# Editing a nanobody against an anti-sigma factor antagonist

The starting design is a 122-residue nanobody seated on a largely helical face of an anti-sigma factor antagonist from Actinomycetes. Every structure and binding verdict here is computed, not measured.

Target sequence: MGGYELAFTMRERVAGGAITIELVGEIDILAEQQLGPRIEALAGRCRADLVIDLRGVTFLDASGLRLLLRARNRAVRCGGRLRVVRGGPRVTKVFRVVQLEAAFSWLDAPPGTGVPCGPRDGSVPA

Starting nanobody: QVQLQESGGGSVQAGGSLKLSCAASGRSFSFDIQGWFRQAPGQDREFVATIFLEGTPFYADSVKGRFTISRDNAKNTGYLQMNSLKPEDTAVYYCAAYGLEGSSSFLEYGYWGQGTQVTVSS

Numbering runs sequentially along each chain, without an antibody scheme. The binder's CDR1 rests on target A62, and CDR2 lies along the helix bearing target R66, L69 and R70. CDR3 reaches target F59, R90, V94, V97 and V98. In the binder's framework, F37 and W112 meet target Q99, while F47 meets target L100.

## I33->T/E54->M/T56->G/F106->M

Problem. Binder I33 touches target A62, E54 forms a salt bridge with target R66, T56 hydrogen-bonds to target R70, and F106 touches target F59 and R90. Is predicted binding worse or better with I33->T/E54->M/T56->G/F106->M?

Solution. Worse, so the starting design remains the parent sequence. No reliable pose emerges. Removing both polar partners of the target arginines is a plausible cost, though no edit is isolated.

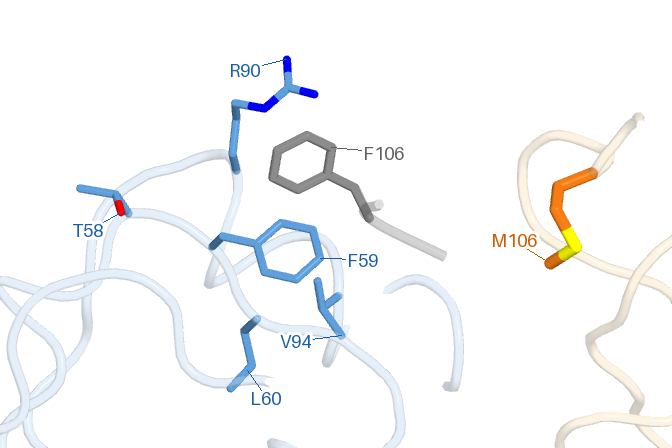
F106->M overlaid on the parent pose near target F59, R90 and V94, with the old side chain gray, the new orange and target residues blue. Throughout, dashed lines are the polar contacts of just the one model drawn; the discussion ignores those that don't recur across predictions.

## Y98->F

Problem. In CDR3, binder Y98 lies against target V97 and V98. Does modelled binding survive Y98->F intact?

Solution. Yes, and it improves greatly, making this candidate the parent sequence. F98 touches the same valines. Only the hydroxyl is gone, which suggests that a polar group is costly to bury against this hydrophobic patch.

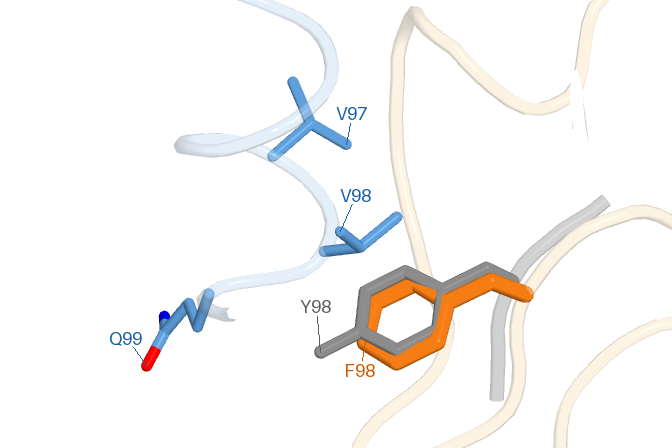
Y98->F beside target V97, V98 and Q99.

## D32->N/I33->W/F52->W/F58->I

Problem. Binder D32 and I33 touch target A62. In CDR2, F52 covers target A62, L65, R66 and L69, and F58 meets target L69 and N73. How should D32->N/I33->W/F52->W/F58->I rank against the parent sequence in predicted binding?

Solution. Far below it, and the edits are dropped. The candidate cannot be placed with confidence. Two bulky tryptophans may crowd the target helix, but that is conjecture.

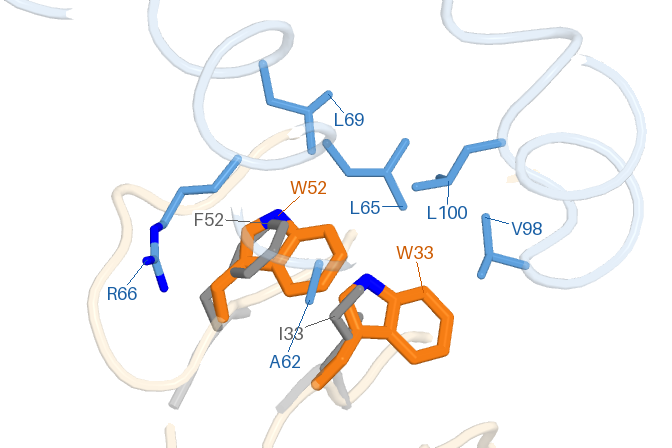
F52->W and I33->W overlaid on the parent pose near target A62, L65, R66 and L69.

## F52->L/F98->Y

Problem. Binder F52 spans the target helix from A62 to L69, and binder F98 rests on target V97 and V98. Is F52->L/F98->Y expected to bind less or more avidly than the parent sequence?

Solution. Much less avidly, so the parent sequence stands. The pose is uncertain. Restoring the unfavourable hydroxyl probably contributes, and the leucine's share cannot be separated here.

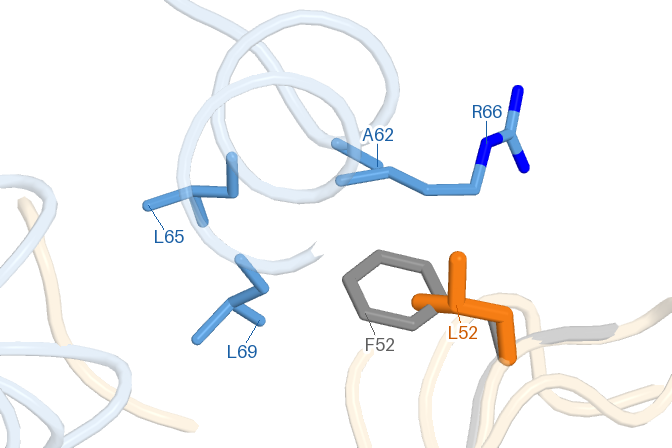
F52->L overlaid on the parent pose beside target A62, L65, R66 and L69.

## F58->L/Y109->D

Problem. Binder F58 contacts target L69 and N73, while Y109 in CDR3 grazes target V97. With F58->L/Y109->D, would you predict a stronger or weaker binder?

Solution. Much weaker, and neither edit is kept. Binder L58 only brushes target L100 and A103, and binder D109 has no lasting contact. Binder T50 and L107 also lose target L100 and V94, respectively. The smaller leucine may fail to brace CDR2 against the helix, though the added charge could matter too.

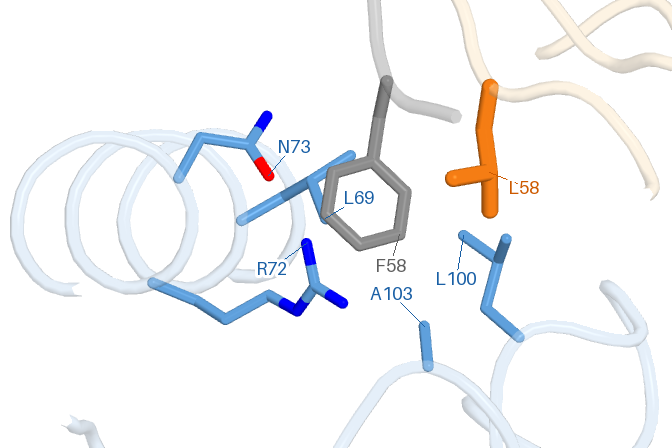
F58->L among target L69, N73, L100 and A103.

## D32->I/T50->V/E54->S/P57->Y

Problem. Binder D32 touches target A62. In CDR2, T50 meets target L100, E54 pairs with target R66 and R70, and P57 skims target N73. Comment on whether D32->I/T50->V/E54->S/P57->Y favours or disfavours predicted binding.

Solution. It strongly disfavours it, and the parent sequence stays. There is no dependable pose to read. Serine cannot replace glutamate's charge beside two arginines, which is one possible cause.

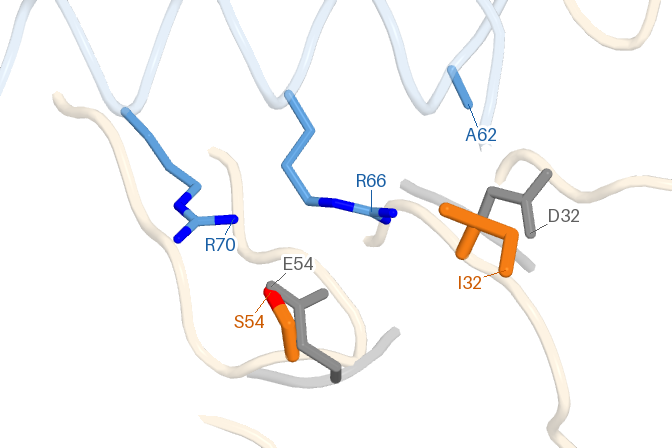
E54->S and D32->I with target A62, R66 and R70.

## E54->W/P57->H/F98->V/Y109->F

Problem. Binder E54 bridges target R66 and R70, and binder F98 covers target V97 and V98. Binder P57 and Y109 lightly touch target N73 and V97, respectively. Is computed binding worse or better with E54->W/P57->H/F98->V/Y109->F?

Solution. Far worse, so the candidate is set aside. Its placement is unresolved. Losing the acid and shrinking the ring to valine could weaken two separate parts of the interface.

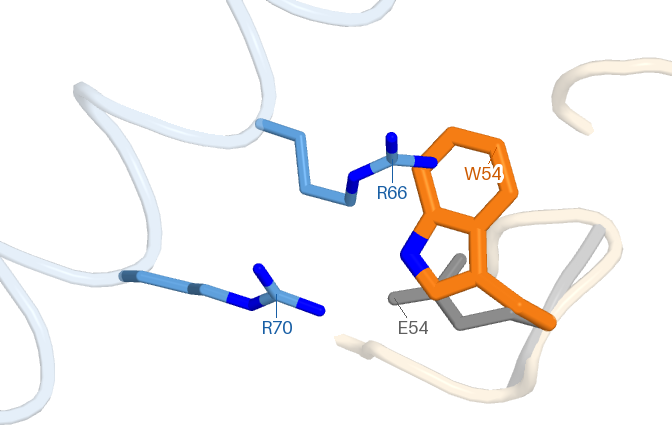
E54->W overlaid on the parent pose beside target R66 and R70.

## F52->R/F98->L

Problem. Binder F52 sits on target A62, L65, R66 and L69, and binder F98 on target V97 and V98. Does predicted binding survive F52->R/F98->L intact?

Solution. No, it weakens sharply, and both phenylalanines stay. No trustworthy pose results. Arginine would bring positive charge onto a mostly nonpolar surface beside target R66, while leucine may cover the valines less well.

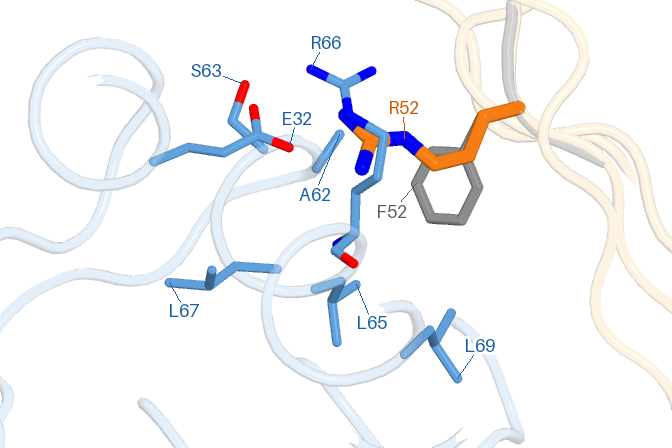
F52->R overlaid on the parent pose near target A62, L65, R66 and L69.

## T56->E/F98->Y

Problem. Binder T56 hydrogen-bonds to target R70, and binder F98 contacts target V97 and V98. Where should T56->E/F98->Y rank against the parent sequence in modelled binding?

Solution. Below it, so the edits are discarded. Binder E56 hydrogen-bonds to target N73 and pairs with target R77, but binder E54 loses target R66. Binder Y98 keeps only target V98, and binder L107 leaves target V94. The returning hydroxyl is a likely liability, and the glutamate's own effect is unclear.

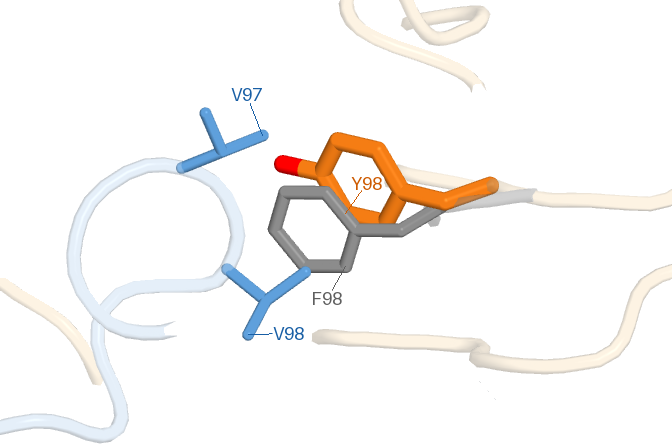
F98->Y beside target V97 and V98.

## F106->R/E108->W

Problem. In the parent sequence's CDR3, F106 has no stable contact and E108 just reaches target V97. Would you expect F106->R/E108->W to bind less or more avidly?

Solution. More avidly in the prediction, and it becomes the parent sequence. Binder W108 hydrogen-bonds to the backbone of target L60 and nestles among target D61, A62, L65, V94, V97 and V98. Binder R106 forms a salt bridge with target E26 and leans on target F59, despite the nearby positive charge of target R90.

The pose shifts: the binder's own L100 gains target D61, while binder T50 and L107 lose their contacts. Tryptophan probably suits this site because its broad ring spans nonpolar side chains while its NH can satisfy a backbone carbonyl. Either edit, or both, may supply the gain.

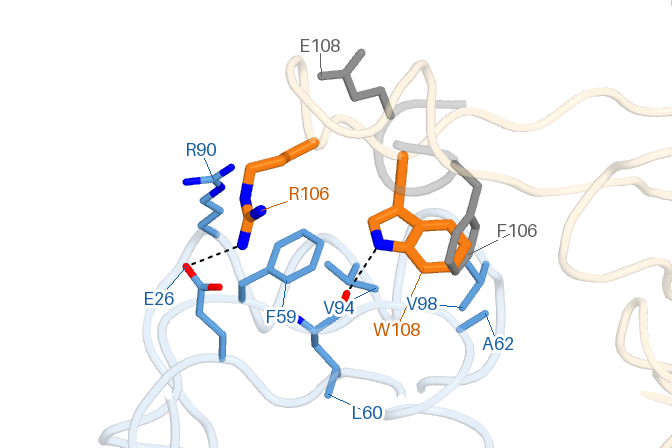
E108->W and F106->R with target E26, F59, L60, R90 and V94.

## Q34->M/E54->D/S105->K/L107->E

Problem. Binder E54 pairs with target R66 and R70, and binder S105 grazes target R90. Q34 in CDR1 and L107 in CDR3 make no persistent contact. Would Q34->M/E54->D/S105->K/L107->E give a stronger or weaker predicted binder?

Solution. Stronger, and all four edits enter the parent sequence. The shorter D54 keeps its packing and salt bridge with target R66 but gives up target R70. The other new residues have no steady partners on the target, so the contacts do not explain the gain.

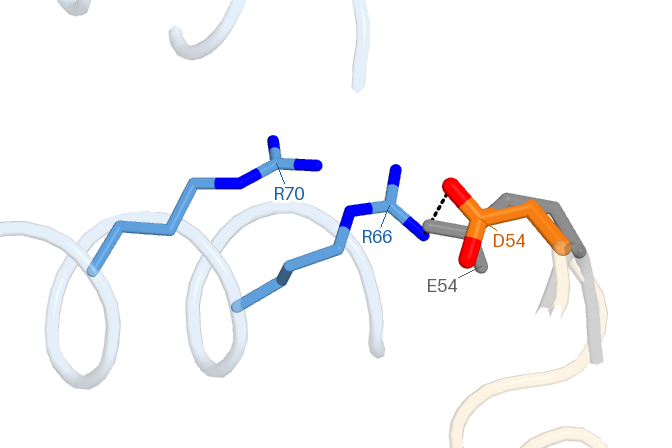
E54->D beside target R66 and R70.

## D32->P/I33->L

Problem. In CDR1, binder D32 rests on target A62 and I33 skims target L65. Comment on whether D32->P/I33->L favours or disfavours modelled binding.

Solution. It does neither appreciably, and the parent sequence is retained. Binder P32 only grazes target A62, L33 gains target V98, and F98 loses target Q99. These small packing changes may cancel.

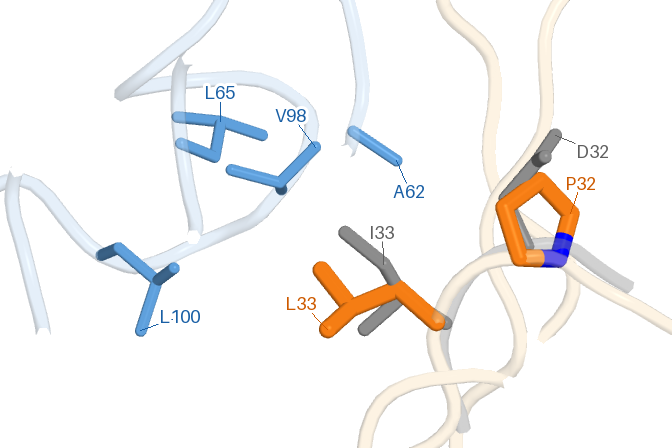
I33->L and D32->P near target A62, L65 and V98.

## F52->L

Problem. Binder F52 lies across target A62, L65, R66 and L69. Is predicted binding worse or better with F52->L alone?

Solution. Far worse, so F52 stays. Leucine retains only target R66 and L69. Although binder I33 gains target V98, binder T56 loses its hydrogen bond to target R70 and binder F58 leaves target N73. Hydrophobicity alone seems insufficient: the flat ring probably spans the helix turns and seats neighbouring CDR2 residues.

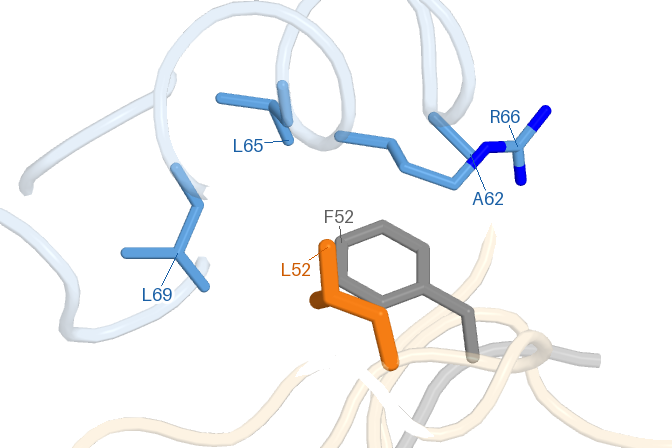
F52->L against target A62, L65, R66 and L69.

## I33->F/F52->I/D54->R/Y109->S

Problem. Binder F52 covers the target helix, and binder D54 pairs with target R66. Binder I33 and Y109 brush target L65 and V97, respectively. Does computed binding survive I33->F/F52->I/D54->R/Y109->S intact?

Solution. No, it weakens greatly, and nothing is carried forward. Binder F33 meets target L65 and V98, and S109 still brushes target V97. However, binder I52 holds only target A62 and R66, and R54 finds no stable partner. Binder T56 and F58 again lose target R70 and N73. The missing ring and the charge reversal are both plausible causes.

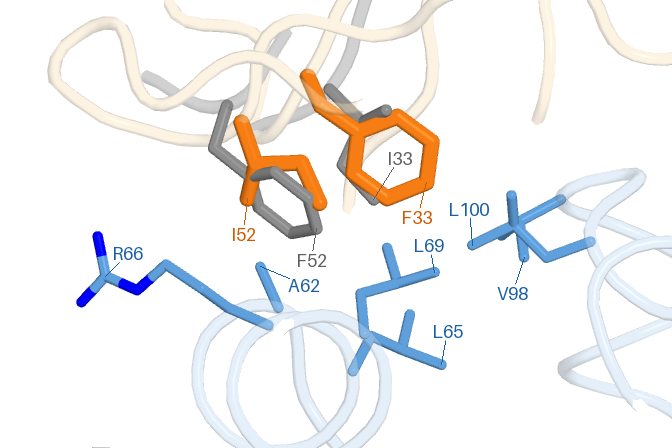
F52->I and I33->F near target A62, L65, R66 and V98.

## D32->E/F58->V

Problem. Binder D32 touches target A62, while binder F58 now contacts target R66, L69, R70 and N73. How should D32->E/F58->V rank against the parent sequence in predicted binding?

Solution. Far below it, so the parent sequence holds. Binder E32 still touches target A62, but V58 reaches only target L69, and binder T56 loses its bond to target R70. This points to valine being too small, although the edit is not isolated.

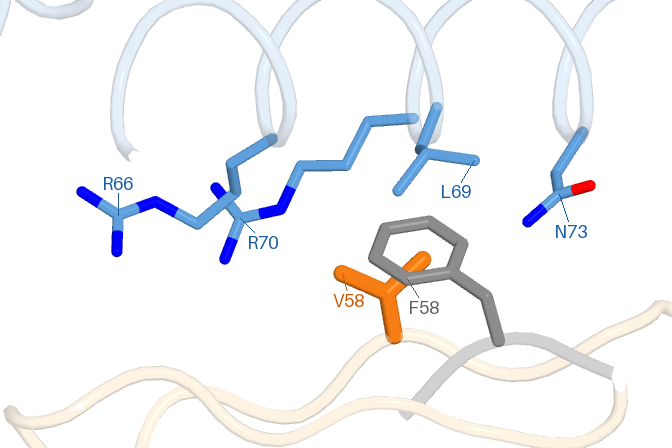
F58->V beside target R66, L69, R70 and N73.

## F29->T/D32->P/T56->E/Y109->E

Problem. In CDR1, binder F29 has no lasting contact and D32 meets target A62. Binder T56 touches target R66 and hydrogen-bonds to target R70, while Y109 grazes target V97. Is F29->T/D32->P/T56->E/Y109->E predicted to bind less or more avidly than the parent sequence?

Solution. About equally avidly, and the edits are not adopted. Binder E56 forms salt bridges with both arginines, while binder T29, P32 and E109 make little or no contact. The cost of stripping water from the charges, or the other edits, may offset the new bridges.

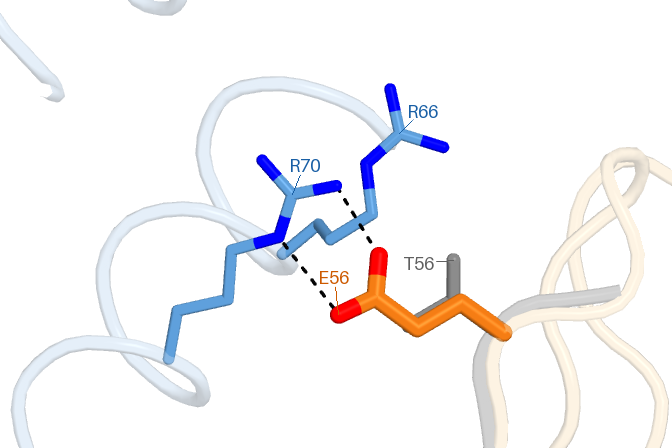
T56->E beside target R66 and R70.

## Q34->M/E54->D/Y98->F/S105->K/F106->R/L107->E/E108->W

The best design carries these seven edits. Its predicted binding is far better than the start's, and its interface is modelled with confidence.

Final sequence: QVQLQESGGGSVQAGGSLKLSCAASGRSFSFDIMGWFRQAPGQDREFVATIFLDGTPFYADSVKGRFTISRDNAKNTGYLQMNSLKPEDTAVYYCAAFGLEGSSKREWYGYWGQGTQVTVSS

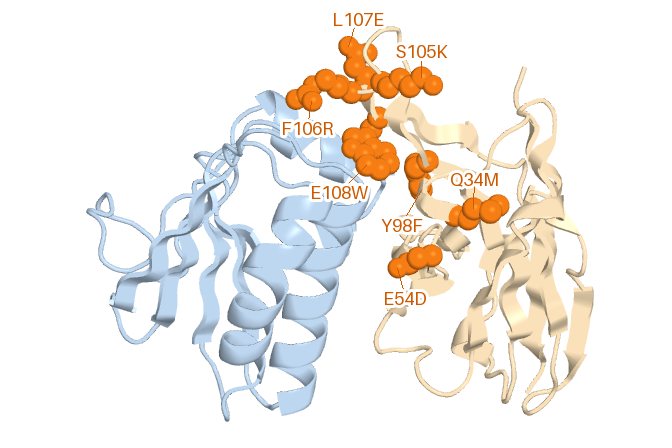
The whole final complex, with the target pale blue, the binder pale orange and side chains that differ from the start as orange spheres.

The predictions favour aromatic rings on this target's helices. Binder F52 and F58 cover the target stretch from A62 to N73, and binder F98 suits target V97 and V98 better than tyrosine does. Single edits support the choices at 52 and 98, while the case for 58 rests on combinations. Binder W108 and R106 are favoured as a pair, one filling a largely hydrophobic site and the other pairing with target E26.

Around this core, the favoured designs keep an acid at binder 54 facing target R66 and a polar partner at binder 56 for target R70. Framework F37, F47 and W112 maintain their contacts, though no candidate tests them. The predictions argue against aliphatic replacements at binder 52 or 58, a hydroxyl on the ring at 98 and, less certainly, removing the negative charge at 54.